# Editing an antibody against adenosylcobinamide kinase

The target is adenosylcobinamide kinase from Bacillaceae, an enzyme of vitamin B12 synthesis.

Target sequence, possibly a single domain: MNIRERIVVFEGLEAAIRRIPDVAHWKRMFRIWHEWEQQGAGRTVVWIGSDITQGIVPVEKEERLWRDVTGWCYQQLAQLCDRVDRVWCGLAERMK

The site is a helical surface where charged side chains lie beside hydrophobic and aromatic ones. The binder is an antibody Fv.

Starting design, and the first lead: VH: QVQLVESGPGRVKPSQTLSLTCTVSGDSISEDDYEWNWIRQPAGKELEWIGRIFWEVPTTYNPSLKSRVTISVDRSKNEFSLTLNSVTAADTAVYFCGRDDPEGAILYWGQGTLVTVSS VL: AIQMTQSPSTLSASVGDRVTITCRASQDIDDDVAWYQQKPGKAPKLLIYDGDKLESGVPTRFSGSGSGTEFTLTISSLQPDDFASYYCQQYYSGSTFGRGTKVEIK

This is the structural model for those sequences.
């Protein structure tokens, strides 16, 4: 790596979880990046995901799995991260 | 079937660089979810994890070896490699490459290759 | 680094015996533990992952248990093929192997 990154942003977390709907995978992924963040001065990891729990509960097994795994991941990130914001209509609300 | 094969010199002189290659067949190293590991075992001793690499995450190394170790991937050849600098007799071991089943446990192992560090 | 203290280092047993091997982690590692069998001159073979999940094709006489800091591999009825060395591995942060347990014929 020729240039040290200080800020790493993961957008579309819910879409990534849809491709790999596996809690063990994401538990490990979050731990790896958290350790990376802790190992260097001024490093920050940002996870961005949509709130997919709004609306009608899916009847299809795969869609329910996706929703359940995404919810679990968001709970894990909320426990792990120093800061959590909810953004609604362009307004940020700090949850942590 | 996924198969991993280690290759490299059987002997390396002290203070020189050990270089090994793991050739992967039956699957692709590219943007998969799998972690690609190097592990070693001195004769009659315990297994020692050296490090791992996979796509889009930082390569992680055993802290005791971190200053001397580099793991890299060559996607066009479907290979990943180990470089260990400034070797001593303590680096004499059987070296294994391995692929996890996405949870960190190593399911597929190479047969291992003995590397002897001697004058 | 996370240390894995494996015991016993050597265990003498007979065919049919129940064998228990323990690993203790130096910190809470959830269930991020695997167990391996290794025979001389061979690569390790995965038996158990995530503390208690049996790998496909592994005999059901093998089982894993534990979470947090203490983990156990059990062979319910030892078979001739089970005389080997066994290793635990944590993969919570980096990876660390236990020092191994050699299961020998009594």
């Amino acid at each position: 790596m020729n240039i040290r990154e200080r800020i790493v942003v993961f957008e579309g977390l819910e879409a990534a979880i849809r491709r790999i709907p596996d809690v063990a995978h994401w538990k490990r992924m979050f731990r790896i990046w958290h350790e990376w963040e802790q190992q260097g001065a001024g490093r920050t990891v940002v996870w961005i995901g949509s709130d997919i729990t709004q609306g009608i509960v899916p009847v299809e097994k795969e869609e329910r799995l996706w929703r359940d795994v995404t919810g679990w991941c968001y709970q894990q990130l909320a426990q792990l991260c120093d800061r959590v914001d909810r953004v609604w209509c362009g307004l940020a609300e700090r949850m942590k | 079937q996924v198969q991993l094969v280690e290759s490299g010199p059987g002997r390396v002189k002290p203070s020189q660089t050990l270089s090994l290659t793991c050739t992967v067949s039956g699957d692709s190293i590219s943007e998969d979810d799998y972690e690609w590991n190097w592990i070693r075992q001195p004769a009659g001793k315990e297994l020692e994890w050296i490090g791992r690499i996979f796509w889009e995450v930082p390569t992680t190394y055993n802290p005791s070896l971190k200053s001397r170790v580099t793991i890299s991937v060559d996607r066009s050849k479907n290979e990943f490699s180990l470089t260990l600098n400034s070797v001593t007799a303590a680096d004499t071991a059987v070296y294994f490459c391995g692929r996890d089943d996405p949870e960190g446990a190593i399911l597929y192992w190479g047969q291992g290759t003995l590397v002897t560090v001697s004058s | 680094a996370i240390q894995m203290t494996q015991s016993p280092s050597t265990l003498s047993a007979s065919v049919g015996d129940r064998v228990t091997i323990t690993c203790r982690a130096s910190q809470d590692i959830d269930d991020d533990v695997a167990w391996y069998q290794q025979k001389p001159g061979k690569a390790p073979k995965l038996l158990i992952y995530d503390g208690d999940k049996l790998e496909s094709g592994v005999p059901t006489r093998f089982s894993g248990s534990g979470s947090g800091t203490e983990f156990t591999l059990t062979i319910s009825s030892l078979q001739p093929d089970d005389f080997a060395s066994y290793y635990c591995q944590q993969y919570y942060s980096g990876s660390t192997f236990g020092r191994g347990t050699k299961v020998e014929i009594k």

The prefixes H: and L: mark the binder's heavy and light chains, each numbered sequentially. Unprefixed residues, such as R28 or histidine H25, belong to the target. Every structure and every effect on binding described here comes from computation, not experiment.

## Step 1: H:P58I

H:P58, in CDR-H2, rests against W33 and W36. What does a branched hydrophobic side chain do here?

Result: Predicted affinity holds about level, and the edit is dropped. The isoleucine keeps both tryptophans and adds I32, but the binder shifts and H:V57 loses I32. Gains and losses may cancel.

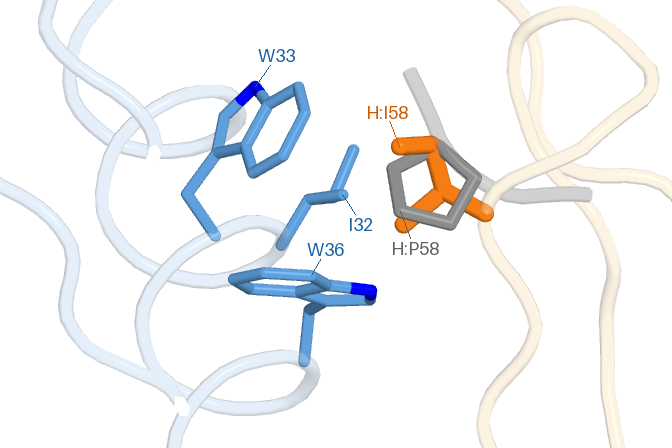
H:P58I near I32, W33 and W36, with the old side chain gray, the new one orange and target residues blue. Dashes in these pictures mark polar contacts in a single prediction; the text goes by what most predictions agree on, which may be fewer bonds.

## Step 2: H:G104A

H:G104, in CDR-H3, only grazes R28. What happens when it gains a methyl group?

Result: Predicted affinity falls, so the lead stays. The variant cannot be placed on the target with confidence. The loop may lack room here, or need a backbone shape that favors glycine.

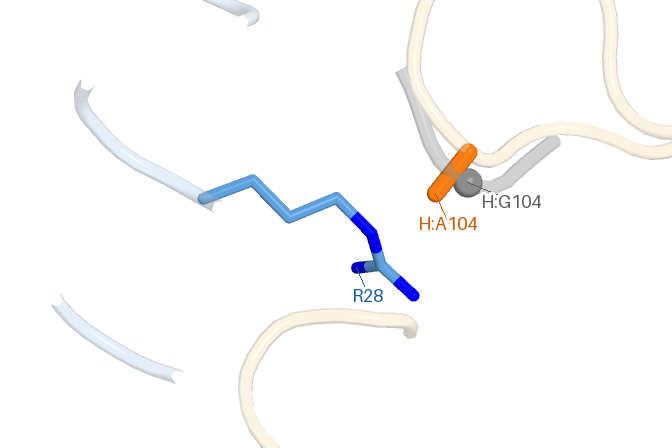
H:G104A near R28, overlaid on the earlier design's pose.

## Step 3: H:R52S and H:E56Y

In CDR-H2, H:R52 sits near the like-charged R28, and H:E56 brushes W33. How do two uncharged replacements fare?

Result: There is little change in predicted affinity, and neither edit is kept. The serine has no steady contact, while the tyrosine hydrogen-bonds to H25 and lies against M29. The contacts look favorable and do not explain the flat outcome.

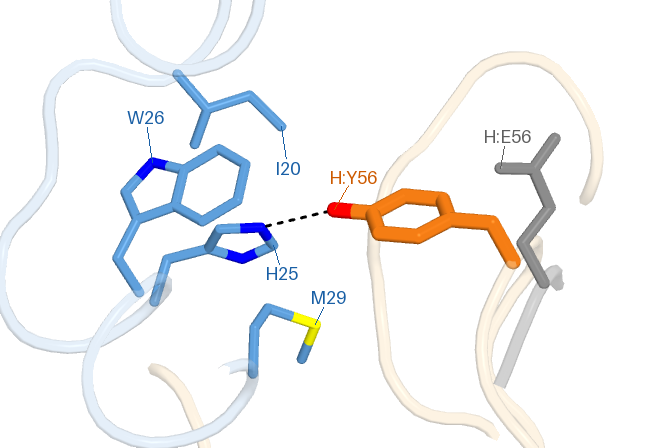
H:E56Y with I20, H25, W26 and M29.

## Step 4: H:F54L and L:Y91I

H:F54, in CDR-H2, covers M29 and I32. L:Y91, in CDR-L3, makes a backbone hydrogen bond to R28. What if both rings become aliphatic?

Result: The pair lowers predicted affinity and is discarded. No reliable pose emerges. Either ring might help support this arrangement, but their effects cannot be separated.

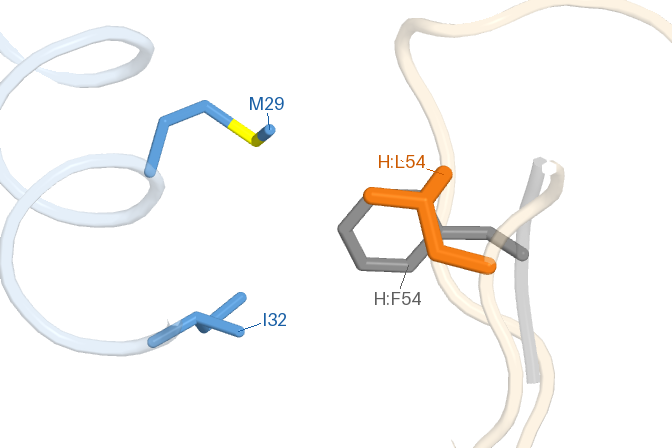
H:F54L beside M29 and I32.

## Step 5: H:G104K and L:Y91W

H:G104 lies at the edge of R28, to which the backbone of L:Y91 bonds. What do larger side chains do at both positions?

Result: Predicted affinity drops, and the lead is unchanged. The binding pose is uncertain. Lysine could crowd the loop or repel R28, though the tryptophan may also contribute.

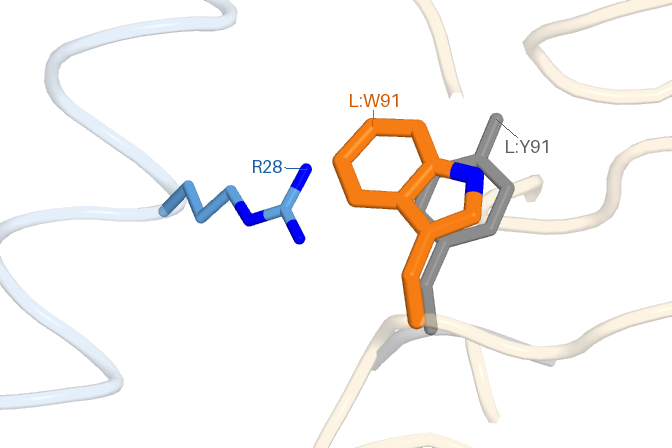
L:Y91W beside R28.

## Step 6: H:G104V

H:G104 has only its glancing contact with R28. How does a branched, uncharged residue fare there?

Result: Valine is rejected as predicted affinity falls, again without a trustworthy pose. Since alanine alone does the same, the position probably needs glycine's small size or backbone freedom.

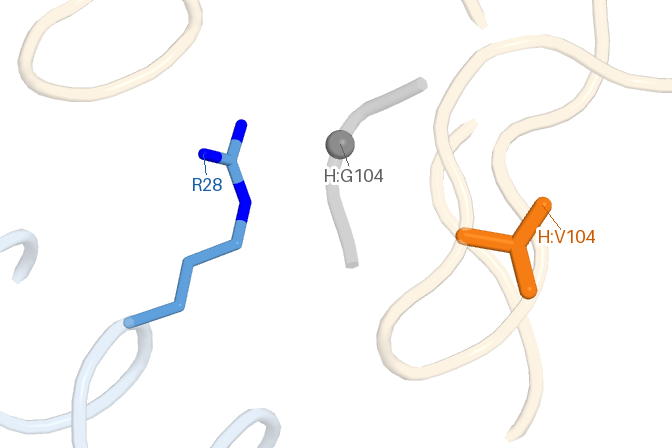
H:G104V near R28, overlaid on the earlier design's pose.

## Step 7: L:S93R

L:S93, in CDR-L3, hydrogen-bonds to E35. What follows from placing a long, positive side chain there?

Result: Predicted affinity rises, and this variant becomes the current lead. The arginine itself hardly meets E35, but the binder shifts. H:E35 gains a salt bridge with R31 and contact with I32, H:D33 gains a backbone hydrogen bond to R28, and H:R52 leaves R28. H:V57 loses I32 and H:P58 loses W33.

The benefit may be indirect. However, step 1 gains those same contacts without improving, so they are not a full explanation.

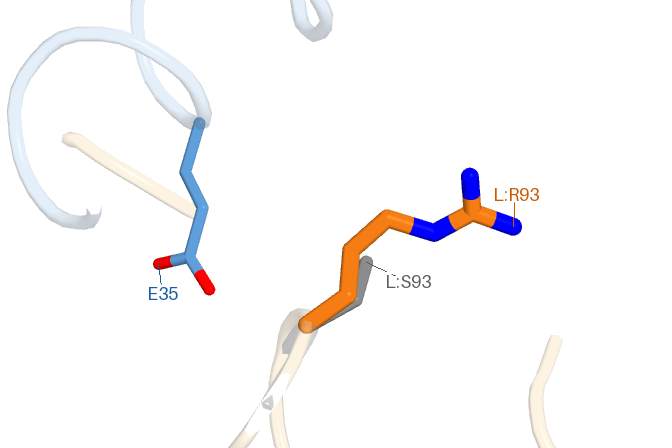
L:S93R near E35, with the old binder overlaid on the new pose.

## Step 8: H:F54A and L:Y92R

H:F54 now lies against M29, I32 and W33, while L:Y92 skims R31 and E35. What do alanine and arginine do in their places?

Result: Predicted affinity falls, and both edits are dropped. The pose is too uncertain for contacts to be read. Alanine may leave a hydrophobic gap, or arginine may repel R31.

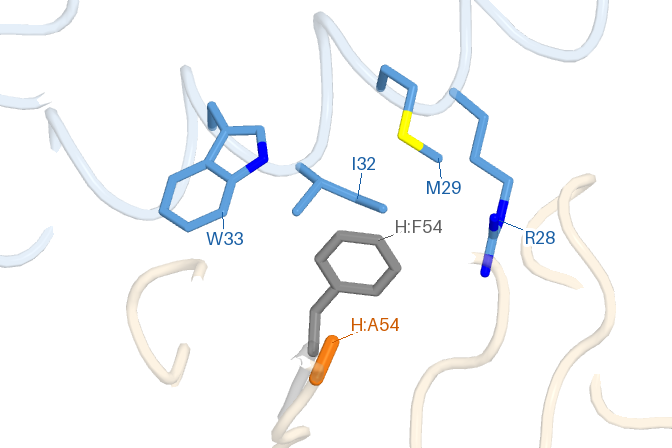
H:F54A with R28, M29, I32 and W33, overlaid on the earlier design's pose.

## Step 9: H:F54L and L:G94F

H:F54 spans M29, I32 and W33, and L:G94 makes a backbone hydrogen bond to E35. What if the first loses a ring and the second gains one?

Result: Together they raise predicted affinity, and both enter the current lead. H:L54 keeps only I32. L:F94 retains the backbone bond and nestles against E35, Q38 and Q39, while H:D33 gains a hydrogen bond to H25.

The new ring plausibly helps by covering the nonpolar stems of those polar side chains, although neither edit is tested alone. Unlike step 4, this step shows that a lead can accommodate leucine at H:54.

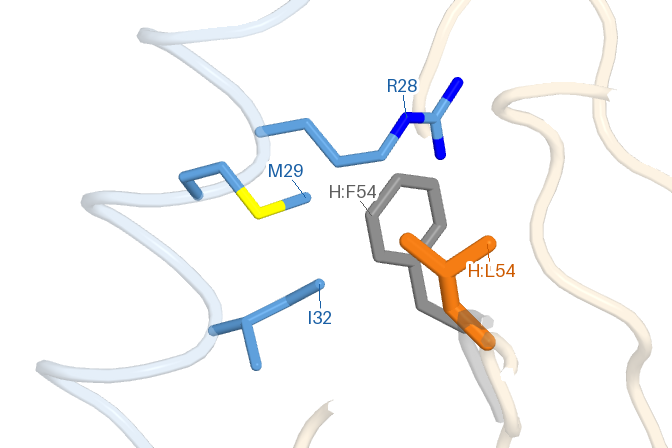
H:F54L with R28, M29 and I32, with the old binder overlaid on the new pose.

## Step 10: H:Y34R and H:T59I

H:Y34, in CDR-H1, lightly touches R28. H:T59, in CDR-H2, makes a backbone hydrogen bond to Q39. How do arginine and isoleucine compare?

Result: Predicted affinity declines, so neither is retained. The arginine finds no steady partner, and the isoleucine meets I32, W33 and W36 in a shifted pose. H:D33 loses its bonds to H25 and R28, and H:R52 returns near R28. The added packing may not repay these polar costs.

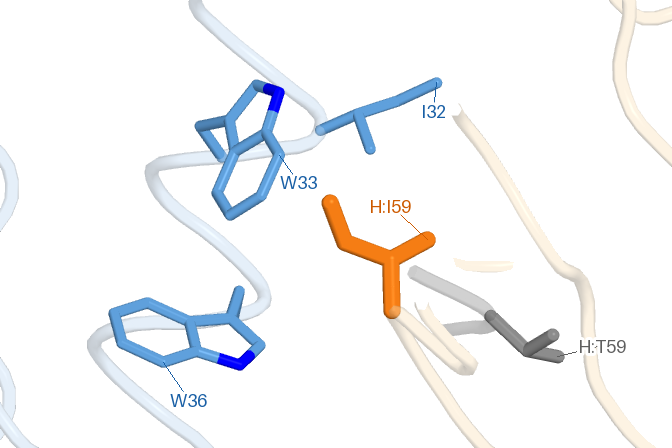
H:T59I with I32, W33 and W36.

## Step 11: H:V57Y and H:D101N

H:V57, in CDR-H2, touches I32, while H:D101, in CDR-H3, has no steady target contact. What comes of enlarging one and neutralizing the other?

Result: Predicted affinity rises, making this the current lead. H:Y57 spreads across M29, I32 and W33, and H:N101 makes a backbone hydrogen bond to R28, though L:R93 loses a bond to Q38. The broad ring seems suited to the hydrophobic patch, and asparagine may settle the loop. Either or both could account for the gain.

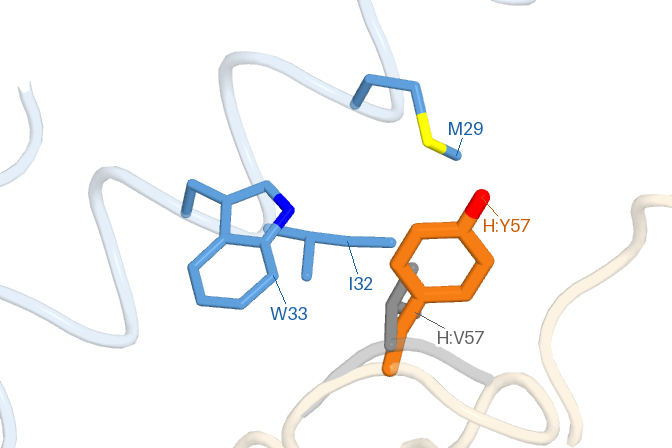
H:V57Y with M29, I32 and W33.

## Step 12: H:T60S

H:T60, in CDR-H2, hydrogen-bonds to E35 and rests against it. What does removing its methyl group do?

Result: Predicted affinity barely moves, and threonine stays. Serine makes the same contacts, suggesting that the methyl adds little.

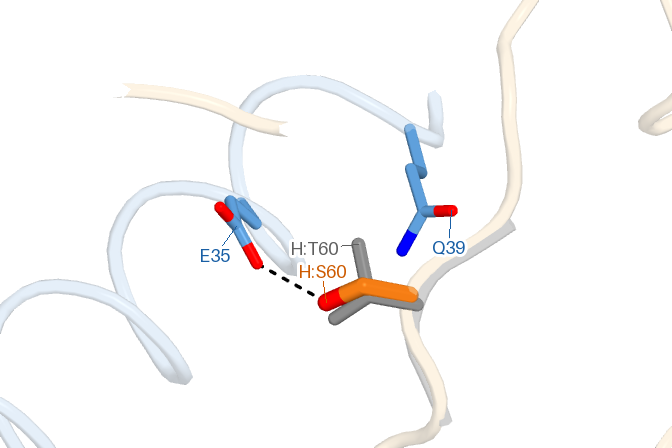
H:T60S with E35 and Q39.

## Step 13: H:R52V and L:R93Q

H:R52 now forms a salt bridge with E35, close to the like-charged R31. L:R93 hydrogen-bonds to H34 and lies along H34 and E35. What if both lose their charge?

Result: Predicted affinity falls sharply, and the pair is rejected. Valine has no steady contact, and glutamine keeps only the H34 bond. The lost salt bridge is a plausible cause, though not isolated. In step 3, where replacing H:R52 is tolerated, the lead has no such bridge.

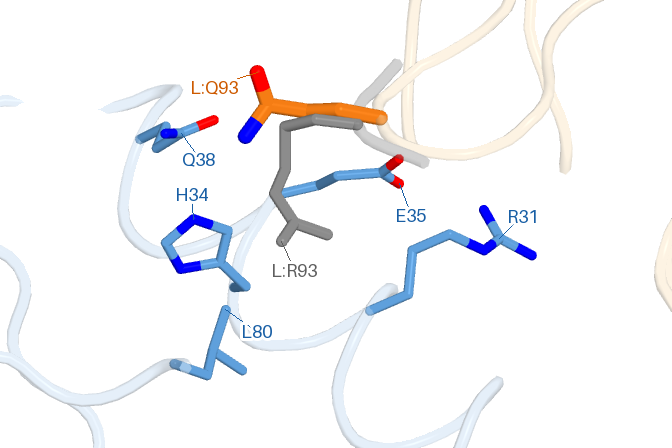
L:R93Q with R31, H34, E35, Q38 and L80.

## Step 14: H:P102E and L:R93L

H:P102, in CDR-H3, makes a backbone hydrogen bond to R28, and L:R93 engages H34 and E35. How do glutamate and leucine fare?

Result: The lead stays, because predicted affinity falls. Glutamate scarcely reaches R28 despite its opposite charge, H:N101 also loses its R28 bond, and leucine touches only H34. Proline may hold the loop in shape for those backbone bonds, but the leucine could share the blame.

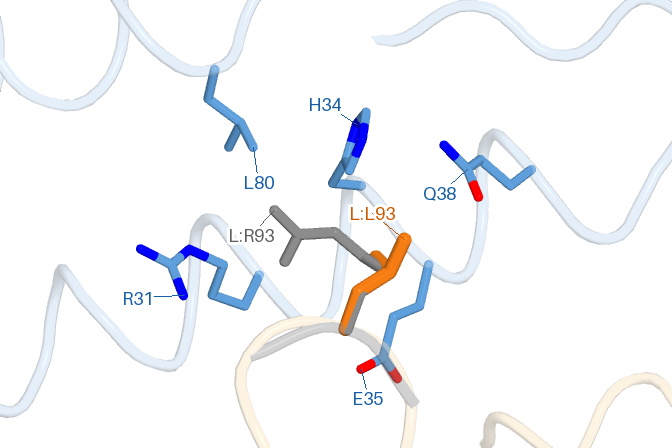
L:R93L with R31, H34, E35, Q38 and L80.

## Step 15: H:D100Y and L:R93L

H:D100, in CDR-H3, forms a salt bridge with R28, while L:R93 contacts H34 and E35. What happens with tyrosine and leucine in their places?

Result: A large fall in predicted affinity rules the pair out. Tyrosine makes no steady contact, and H:D33 also loses its backbone bond to R28. Leucine still lies against H34 and E35. It appears in the milder step 14 too, which points to the lost aspartate as a likely cost.

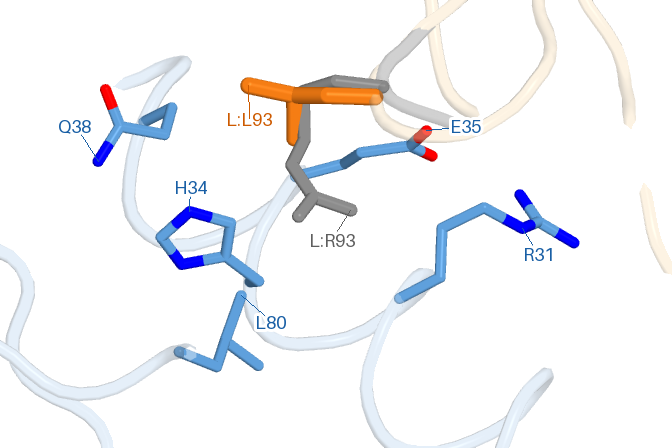
L:R93L among R31, H34, E35, Q38 and L80.

## Step 16: L:R93Y

L:R93 hydrogen-bonds to H34 and runs alongside H34 and E35. What does an aromatic ring do here?

Result: Predicted affinity is essentially unchanged, and arginine remains. Tyrosine gives up the hydrogen bond but covers H34, E35 and Q38. Broad contact can apparently stand in for both the charge and the bond.

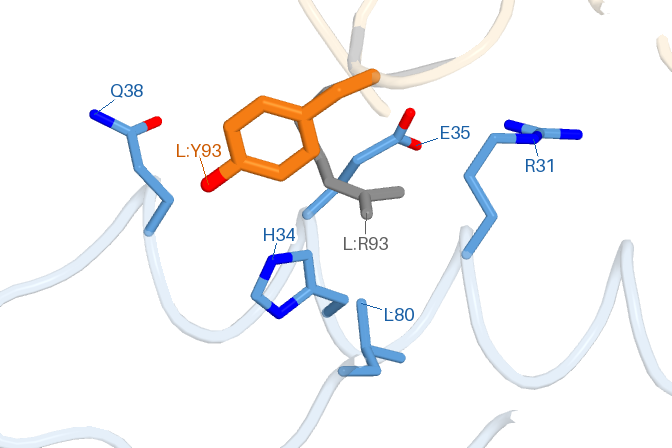
L:R93Y with R31, H34, E35, Q38 and L80.

## Step 17: H:E35Y

H:E35, in CDR-H1, forms salt bridges with R28 and R31 and presses against R28 and I32. How does tyrosine compare?

Result: Predicted affinity falls steeply, and the edit is dropped. Tyrosine keeps the packing and hydrogen-bonds to the backbone of R28, but cannot form salt bridges. H:D100 and H:N101 also lose their bonds to R28, although H:D33 gains a salt bridge there. With only one edit made, this is good evidence that the two arginines favor an acidic partner.

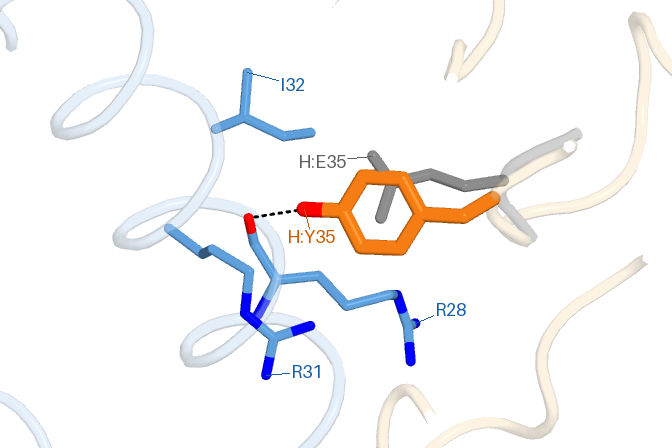
H:E35Y with R28, R31 and I32.

## Step 18: H:E35V and L:R93Q

H:E35 bridges R28 and R31, and L:R93 meets H34 and E35. What do smaller, neutral side chains do at both positions?

Result: Predicted affinity drops a long way, so neither edit is kept. Valine touches R28 and I32 without the salt bridges, glutamine just brushes E35 and Q38, and H:Y57 loses M29 and I32. As in step 17, the missing charge at H:35 is a likely cause, though glutamine may add to the loss.

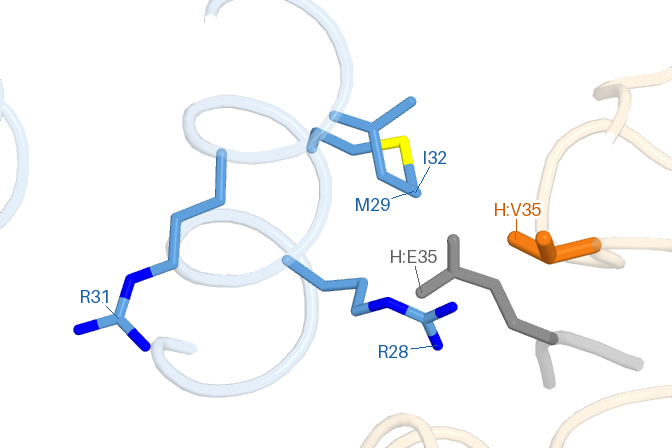
H:E35V with R28, M29, R31 and I32.

## The best design

The best design comes from step 11 and carries H:F54L, H:V57Y, H:D101N, L:S93R and L:G94F. Its predicted affinity is far above that of the start, and its interface is modelled with confidence.

Final sequence: VH: QVQLVESGPGRVKPSQTLSLTCTVSGDSISEDDYEWNWIRQPAGKELEWIGRILWEYPTTYNPSLKSRVTISVDRSKNEFSLTLNSVTAADTAVYFCGRDNPEGAILYWGQGTLVTVSS VL: AIQMTQSPSTLSASVGDRVTITCRASQDIDDDVAWYQQKPGKAPKLLIYDGDKLESGVPTRFSGSGSGTEFTLTISSLQPDDFASYYCQQYYRFSTFGRGTKVEIK

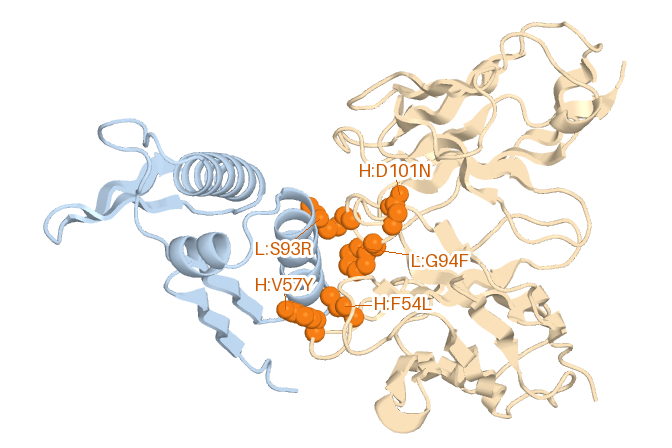
The final complex, with the target pale blue, the binder pale orange and side chains that differ from the start as orange spheres.

## What this target wants

The predictions favor acidic partners for R28 and R31. H:E35, which bridges both, has the clearest support, and H:D100 adds a salt bridge to R28. Backbone bonds from H:D33, H:N101 and H:P102 further surround R28. Nearby, H:R52 pairs with the target's E35 and L:D32 with K27.

The patch of M29, I32, W33 and W36 suits hydrophobic and aromatic side chains, supplied by H:L54, H:Y57 and H:P58. Around H34, E35, Q38 and Q39, the predictions favor large residues that cover the surface: arginine or tyrosine at L:93, and probably phenylalanine at L:94. Either threonine or serine at H:60 can bond to E35.

The predictions argue against trading salt bridges for packing and against replacing H:G104, where even alanine is unfavorable in the starting design. Changes to H:R52, H:D100, H:P102, L:Y91 and L:Y92 also call for caution, although that evidence comes only from paired edits.